# Substitutions in a nanobody against a phosphotransferase IIB component

The surface covered by this nanobody consisted of a methionine-rich, largely helical patch and two neighboring loops that lead into helices and expose polar side chains and backbone. It belongs to the lichenan-specific phosphotransferase enzyme IIB component from Bacillota. All structures and effects described here were computed from a model, so they are plausible but untested by experiment.

Target sequence: MGKRRIMLACVAGMSTSLLVSKMQKAAQEKNMDIEIFAVPAPEAMEEIKKELVDAVLLGPQVRFMEPDFKQQLEPQGIVVGVIPMLDYGMMNGSKVLEFAVNLLEK

Starting nanobody: EVQLQESGGGLVQAGGSLRLSCAASGSLEGVILAGWYRQAPGKQREVVAVIDDEDRTEYVDSVKGRFTISRDNAKNTVYLQMNSLKPEDTAVYYCNVERGGGRVYEEWGKGTLVTVSS

The predicted pose of the binder on its target:
């Protein structure tokens, strides 16, 4: 597998920034060549047009966007999933990273 | 938008108890996730406990069995009952809510200081 790019499409704020930081730390500790970053959910589709990603993780606050994101992105080979509520709340970077990797392996 | 005000912090001896309150300026209807977080001097803010809109809870291991998160939607308040306090629990405690659906936002309080003396 080549270098992977994982986008979190969430509510902008400290919770998302902390979660991204913890995911980046978990990836570094596992020696994974993965780029992890967040954008505000309303901006996600436009940002993907500028530069493709391998996975989009929707924050639980925007889970209602999942059907539309899957319809638009999965035909392009981009996996989409909703971050589990309690993993997001606990800012569990290792579990959210594992969630993303599992999506990519399907 | 909702503003959050934490209260209930203070100085307590080890083994003691405190109940933190996080009062919201408006309805907590539509809040899908609420939590308590803490930040000790020189450290990063860390999670303490979370509660979702189905009343499922999760706690950091160091507080399991000692702390209980709850909410009272009628009072628009989130609580943290802290028992068997230890000096290691000393921190500024922050409340956070996440709203989903049509009006999506995240809100943090200003924090309340908890000091646990030995």
């Amino acid at each position: 597998m080549g270098k992977r790019r994982i986008m979190l499409a969430c509510v902008a704020g400290m919770s998302t920034s902390l979660l991204v930081s913890k995911m980046q730390k978990a990836a570094q500790e596992k020696n994974m060549d993965i780029e992890i970053f967040a954008v505000p959910a309303p901006e996600a589709m436009e940002e993907i047009k500028k530069e493709l990603v391998d996975a989009v993780l929707l924050g639980p606050q925007v889970r209602f966007m999942e059907p539309d994101f899957k319809q638009q992105l999965e035909p392009q080979g981009i996996v989409v999933g909703v971050i589990p509520m309690l993993d997001y709340g606990m800012m569990n970077g290792s579990k959210v990273l594992e969630f993303a990797v599992n999506l990519l392996e399907k | 938008e909702v503003q959050l005000q934490e209260s209930g912090g203070g100085l307590v001896q080890a083994g003691g108890s405190l109940r933190l309150s996080c009062a919201a300026s408006g309805s907590l209807e539509g809040v899908i996730l609420a939590g308590w977080y803490r930040q000790a001097p020189g450290k990063q803010r860390e999670v303490v406990a979370v509660i979702d809109d189905e009343d499922r809870t999760e706690y950091v291991d160091s507080v399991k069995g000692r702390f209980t998160i709850s909410r009272d939607n009628a009072k628009n308040t989130v609580y943290l009952q802290m028992n068997s306090l230890k000096p290691e629990d000393t921190a500024v405690y922050y409340c956070n809510v996440e709203r989903g659906g049509g009006r999506v936002y995240e809100e943090w309080g200003k924090g309340t200081l908890v000091t646990v003396s030995s």

Numbering runs sequentially along each chain and follows no antibody scheme. At the start, the binder's CDR1, CDR2 and nearby framework covered the target patch from M85 to M91, while CDR3 reached the target loops around Q61 and G13. Every substitution was made in the binder, using the best design so far as the parent.

## 1. I32F + E98H

I32 in CDR1 lay against target P60, Q61 and M85, and E98 in CDR3 hydrogen-bonded to target S15 and Q61. With both substitutions, affinity was expected to stay about where it was, and the parent was kept.

The binder adopted a different pose. F32 met target Q61 and Y88, while H98 bonded to target S15 and the G89 backbone and touched Y88, G89 and M91. The new contacts may simply have offset those lost.

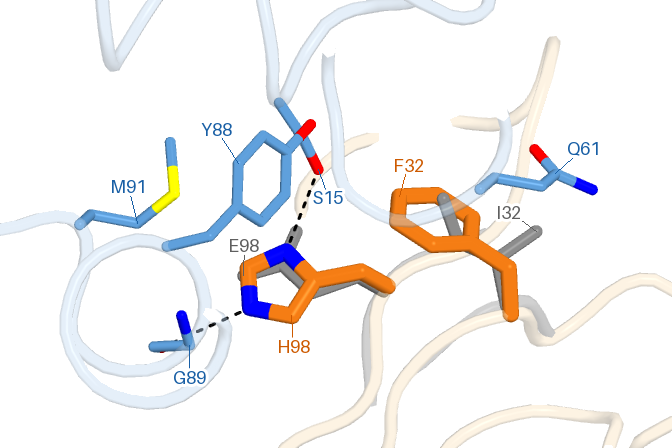
I32F + E98H near target S15, Q61, Y88, G89 and M91, with the parent laid onto the new pose, old side chains gray, new ones orange and target residues blue. Each close-up shows one of several predicted models, with close polar atoms joined by dashes; the description keeps to bonds found in a majority of the models.

## 2. G102A

G102 in CDR3 had no consistent contact with the target. G102A merited attention because it improved predicted binding, and it became the parent.

The alanine made no steady contact either. Elsewhere, binder E98 gained contact with target Y88, and binder E106 lost its packing against target S15. These changes hardly explain the gain, though alanine may have restricted a flexible loop in a useful way.

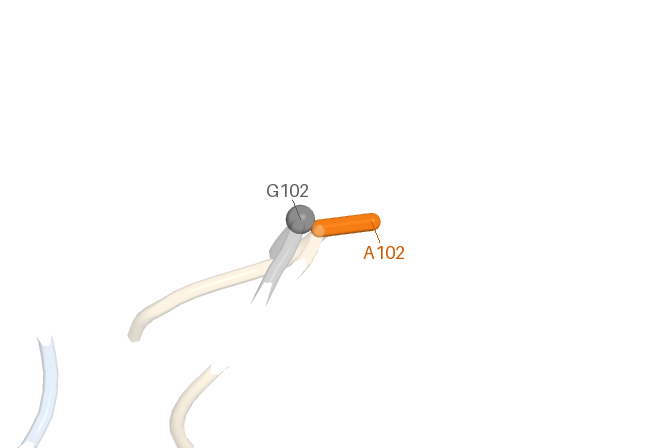
G102A, with no target residue near enough to draw.

## 3. L33I

L33 in CDR1 rested on target M85 and G89. The computed verdict on L33I was a loss, so leucine stayed.

Isoleucine kept both contacts and added target Y88, so no missing contact accounts for the result. Branching closer to the backbone may have fitted this spot less comfortably.

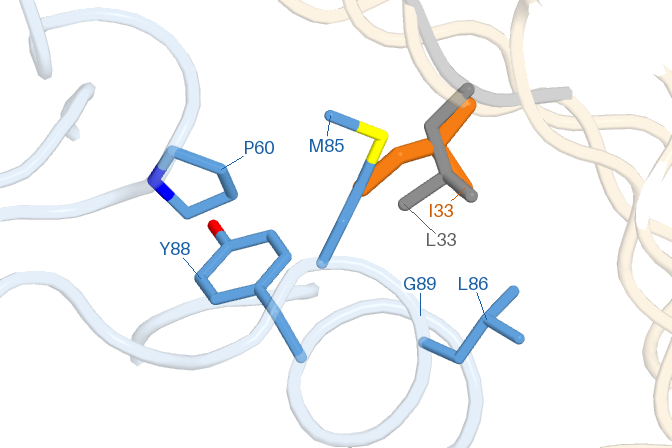
L33I beside target P60, M85, L86, Y88 and G89.

## 4. D52I

D52 in CDR2 touched target L86. Against this target, D52I was modelled as strongly unfavorable and was dropped.

I52 reached target M85 as well as L86, and contacts appeared elsewhere, including a hydrogen bond from binder Q44 to target S21. However, binder I32, L33 and V50 lost target P60, M85 and G89, respectively. The bulkier, nonpolar side chain probably disturbed the packing around it.

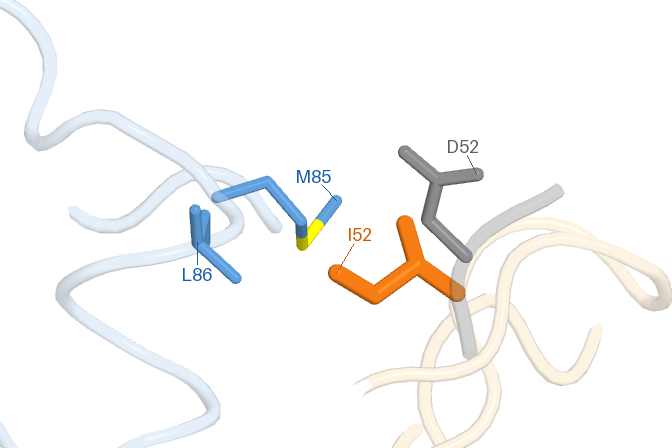
D52I with target M85 and L86.

## 5. D52E

The same aspartate beside target L86 was lengthened by a methylene, preserving its charge. The binder bearing D52E was predicted to underperform the parent, which was retained.

E52 also touched both target M85 and L86. The penalty was smaller than with isoleucine, suggesting that the carboxylate helped but that extra length was still unwelcome.

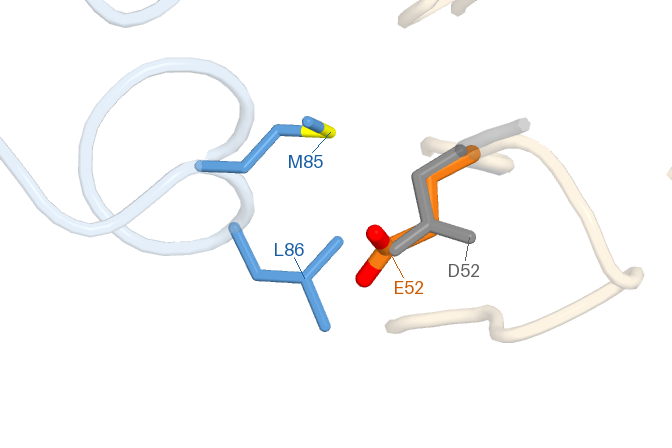
D52E with target M85 and L86.

## 6. Y59V + E98H

Y59 in CDR2 only grazed target M90, while E98 bonded to target S15 and Q61 and touched Y88. This pair was predicted to strengthen binding, and both substitutions were carried forward.

V59 remained peripheral. H98 kept the bond to target Q61 and the contact with Y88, while binder N96 picked up a bond to target S15 and binder E106 lost target G13. An imidazole could suit this site by combining hydrogen bonding with a flat face for packing, but this mutant could not apportion the credit.

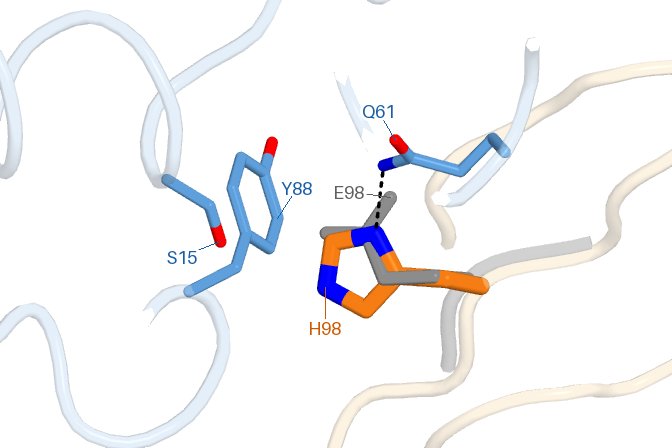
E98H among target S15, Q61 and Y88.

## 7. E106N

E106 in CDR3 hydrogen-bonded to the backbone of target M14 and S15 and to the S15 side chain. With asparagine there, affinity was expected to fall sharply, so glutamate stayed.

N106 made no steady contact and the pose shifted. Binder Y37, R45 and N96 lost their contacts with target M91, M14 and S15, respectively. Backbone amides at the start of a helix are good partners for a carboxylate, and the shorter, neutral asparagine probably could not serve as that anchor.

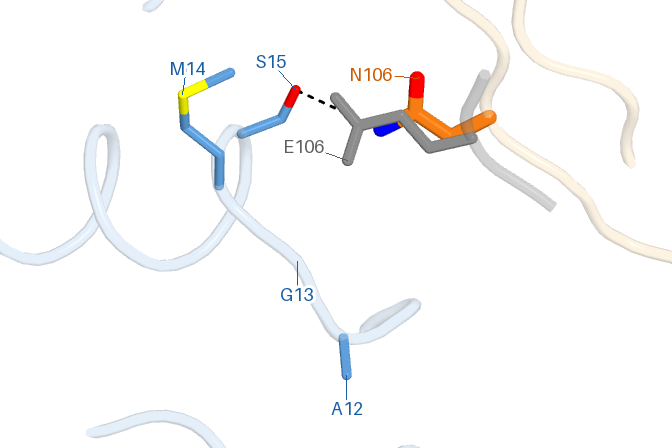
E106N beside target A12, G13, M14 and S15.

## 8. G100Q + V104A

In CDR3, G100 only brushed target Q61, and V104 lay against target V11 and Q61. The pair was notable for improving modelled binding, and this mutant became the parent.

Q100 settled against target Q61 and hydrogen-bonded to R63, while A104 kept only the Q61 contact. Glutamine plausibly supplied polar reach that glycine lacked, although the smaller residue at 104 may also have helped.

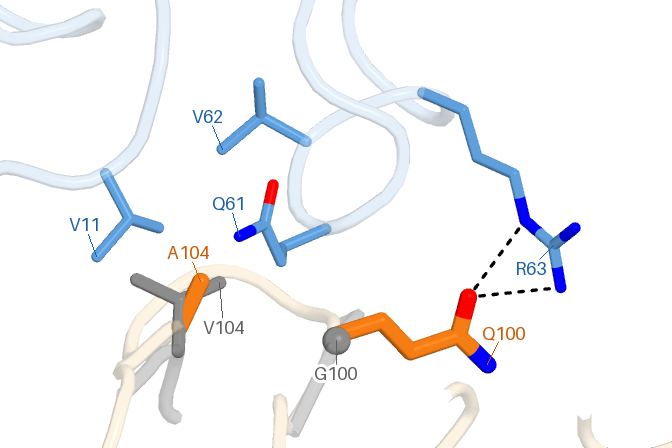
G100Q + V104A with target V11, Q61, V62 and R63.

## 9. L33R + A102G

L33 sat on target M85 and G89, and A102 by now skimmed target F64. The computed verdict was a heavy loss, and the parent stood.

The binder could not be placed reliably, leaving no contacts to interpret. A long, charged arginine probably suited the nonpolar site poorly, but the mutant also undid the earlier gain at 102.

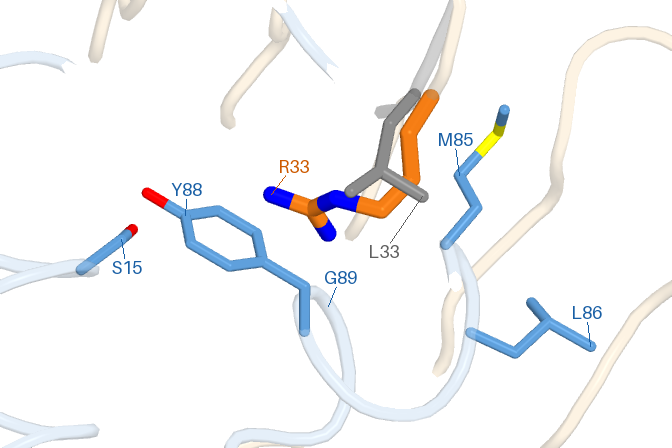
L33R with target S15, M85, L86, Y88 and G89.

## 10. D53S + H98N

D53 in CDR2 made marginal contact with target R63 and M85. H98 bonded to target Q61 and lay against Q61 and Y88. The combination was modelled as unfavorable and was set aside.

S53 had no steady contact, and N98 held target Q61 but lost Y88. Asparagine seemed to reproduce histidine's hydrogen bond without its ring packing, though the loss of charge at 53 may also have mattered.

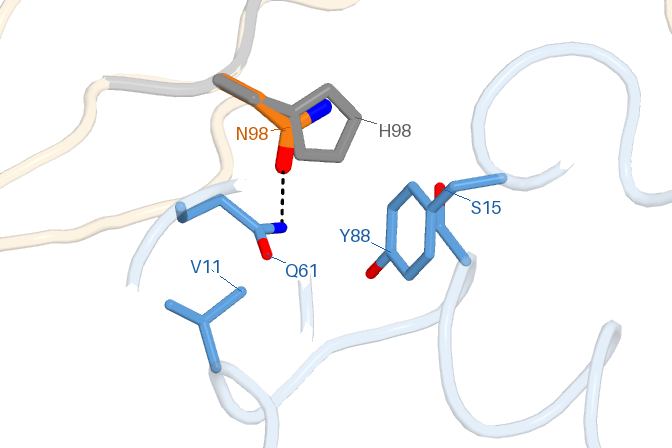
H98N among target V11, S15, Q61 and Y88.

## 11. A104F + E106L

A104 touched target Q61, and E106 held its hydrogen bonds to target M14 and S15. The binder bearing both substitutions fell far short of the parent in predicted binding and was discarded.

It took a different pose, with F104 against target S15 and M91 and L106 lacking a steady partner. A leucine side chain cannot accept hydrogen bonds, so the result fitted the lost anchor inferred from E106N, with the bulk of phenylalanine a possible further cost.

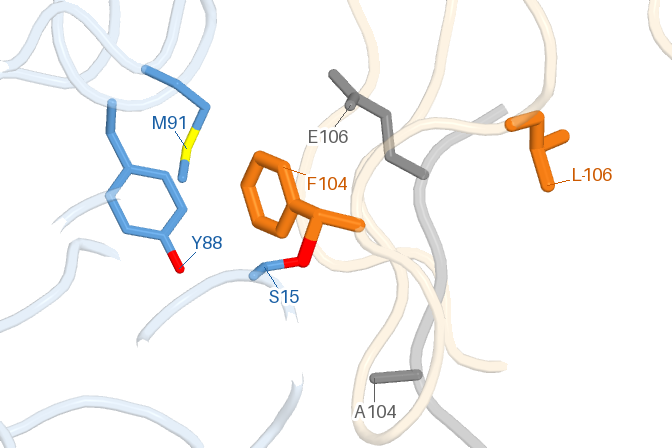
A104F + E106L with target S15, Y88 and M91, the parent laid onto the new pose.

## 12. I32W + H98Q

I32 contacted target P60, Q61 and M85, while H98 bridged target Q61 and Y88. These substitutions were predicted to weaken binding greatly, and neither was kept.

W32 retained isoleucine's partners, and Q98 bonded to target S15 and Q61 but left Y88. Binder L33 lost target G89, and binder D52 moved from target L86 to M85. The large indole may have displaced its neighbors, an effect inseparable here from losing the histidine ring.

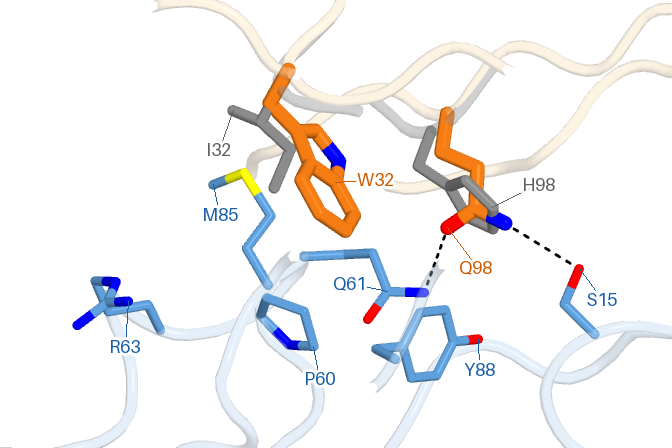
I32W + H98Q with target S15, P60, Q61, R63, M85 and Y88.

## 13. V59F + A104L

V59 lay at the fringe of target M90, and A104 touched target Q61. With both enlarged, affinity was expected to decrease, so the parent remained.

F59 stayed marginal, while L104 left target Q61 and formed a main-chain hydrogen bond with the target A12 backbone. Despite some new CDR3 contacts, binder I32 and Q100 also lost their packing against target Q61, and binder L33 lost target G89. Loosening the fit around Q61 probably outweighed the additions.

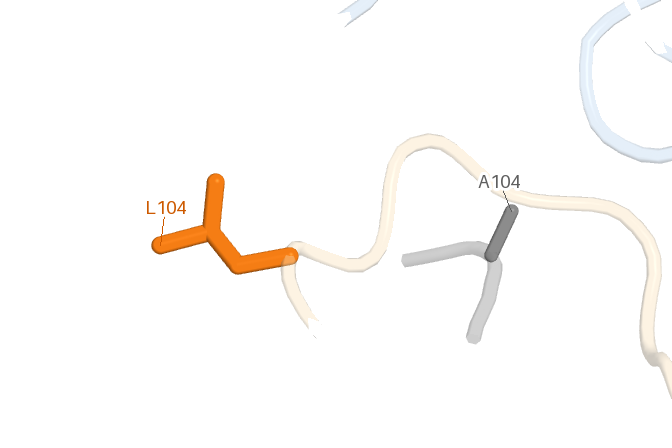
A104L, with the parent laid onto the new pose and no target residue near enough to draw.

## 14. L33N + E58I

L33 covered target M85 and G89. E58 in CDR2 touched target M90 and sat near the like charge of target D87. The pair stood out for badly impairing predicted binding and was dropped.

N33 touched target M85 and bonded to its backbone but lost G89, while I58 lay against target L86 and M90. Relieving a charge repulsion would ordinarily help, which makes the polar residue at 33 the likelier culprit, though neither substitution was tried alone.

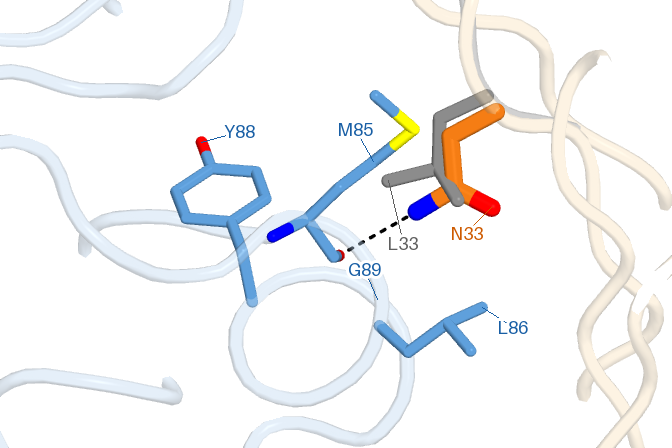
L33N beside target M85, L86, Y88 and G89.

## 15. D52F + G101P

D52 touched target L86, and G101 in CDR3 shared a backbone-to-backbone hydrogen bond with target Q61. The computed verdict was a large loss, leaving the parent in place.

F52 added target M85, as the other enlargements there had, and binder E58 moved clear of target D87. P101 lost the backbone bond and only grazed target F64. Proline lacks an amide hydrogen and constrains the main chain, so either substitution could have been costly.

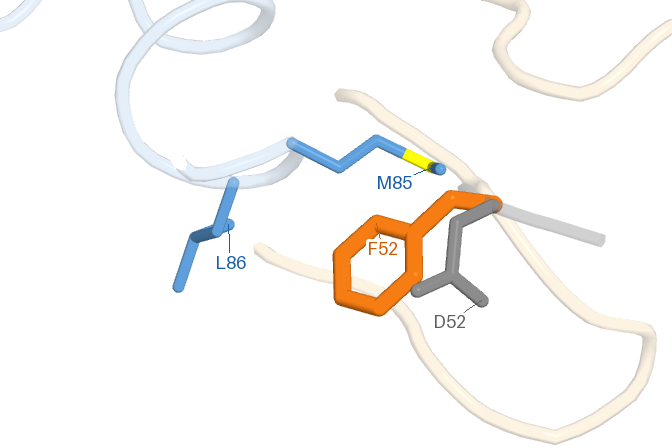
D52F with target M85 and L86.

## 16. H98E

H98, bonded to target Q61 and resting against Q61 and Y88, was returned to the starting glutamate. The reversion was modelled as strongly unfavorable, and histidine stayed.

E98 kept the hydrogen bond but lost both packing contacts, and binder Q100 no longer lay against target Q61. This mutant isolated the value of histidine in the current parent, where its ring probably helped organize the local packing. The neutral result with I32F suggested that this benefit depended on context.

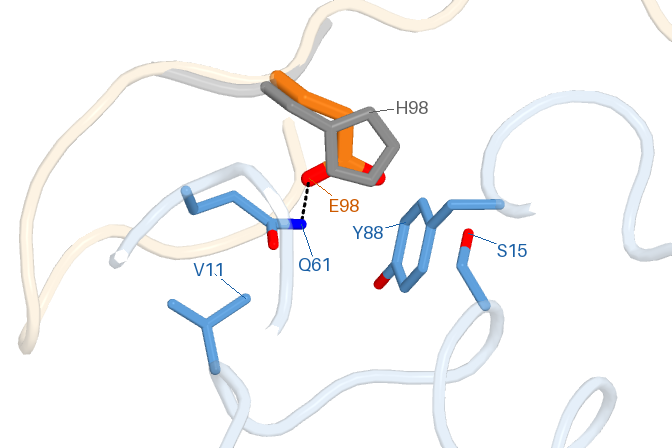
H98E among target V11, S15, Q61 and Y88.

## 17. L33E + R99I

L33 lay on target M85 and G89, while R99 in CDR3 scarcely reached target Q61. The binder bearing this pair was predicted to underperform the parent by a wide margin and was not kept.

E33 touched target M85 and bonded to the G89 backbone, and I99 remained marginal. As with asparagine, a new hydrogen bond probably failed to repay the burial of a polar group at 33, although R99I could have contributed.

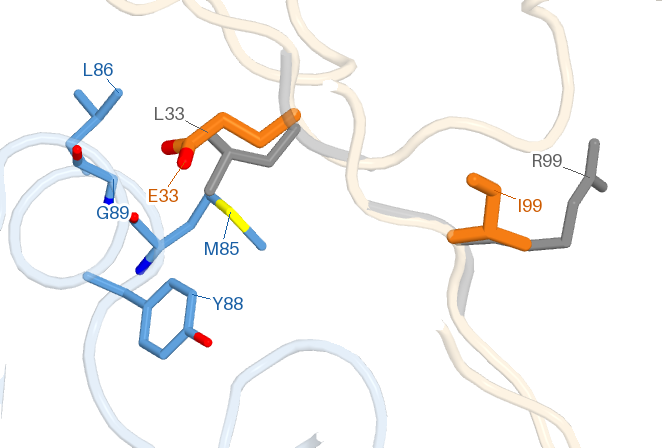
L33E + R99I with target M85, L86, Y88 and G89.

## 18. I32L + Q100R

I32 spanned target P60, Q61 and M85, while Q100 touched target Q61 and bonded to R63. The pair was predicted to weaken binding, and the parent was retained.

L32 kept only target M85, and R100 traded its former partners for target F64. Binder A104 and W108 lost target Q61 and M14, respectively. Leucine's shape may have fitted less well, and arginine was an unlikely partner for the positively charged target R63.

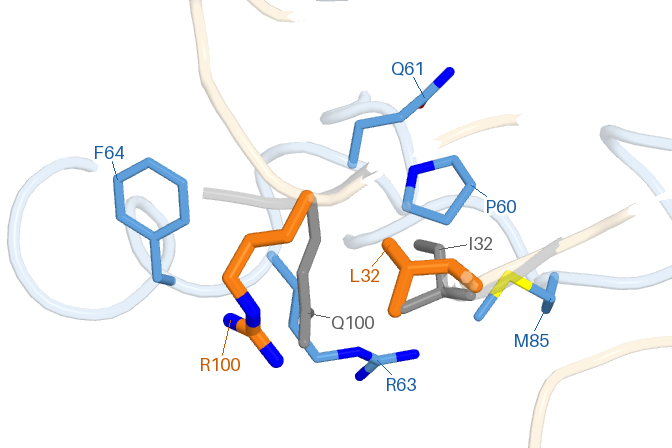
I32L + Q100R with target P60, Q61, R63, F64 and M85.

## The final design and what the target wants

The best design was mutant 8, carrying Y59V + E98H + G100Q + G102A + V104A. It was predicted to bind far better than the start, with a confidently modelled interface.

Final nanobody: EVQLQESGGGLVQAGGSLRLSCAASGSLEGVILAGWYRQAPGKQREVVAVIDDEDRTEVVDSVKGRFTISRDNAKNTVYLQMNSLKPEDTAVYYCNVHRQGARAYEEWGKGTLVTVSS

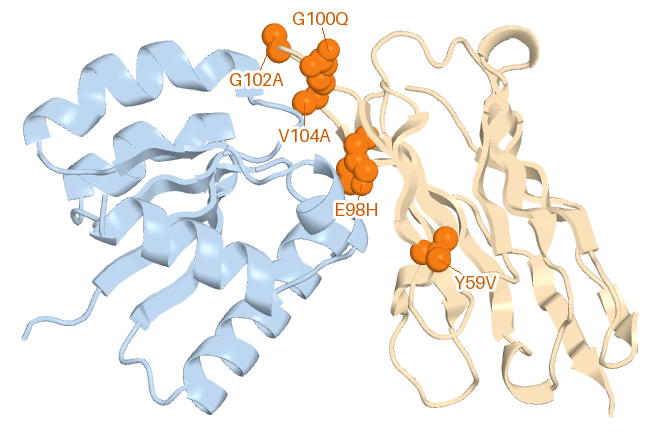
The final complex, with the target pale blue, the binder pale orange and side chains that differ from the start as orange spheres.

On the target's M85 to M91 patch, the predictions favored medium-sized aliphatic side chains, binder I32 and especially L33, alongside a short aspartate at 52. Binder Y37, V47 and V50 also covered this patch, and binder R45 and W108 met target M14, but these were never varied.

Around target Q61, they favored a binder histidine at 98 that both bonded and packed, a glutamine at 100 reaching target R63, a glycine at 101 making the backbone bond, and alanines at 102 and 104. Of these, only H98 and A102 were supported by single substitutions. At target M14 and S15, they favored the carboxylate of binder E106.

The predictions argued against removing that carboxylate, enlarging position 52 or replacing H98. Less directly, paired substitutions argued against polar or charged residues at 33 and bulky ones at 104. An added contact seldom helped when it came at the expense of the surrounding fit.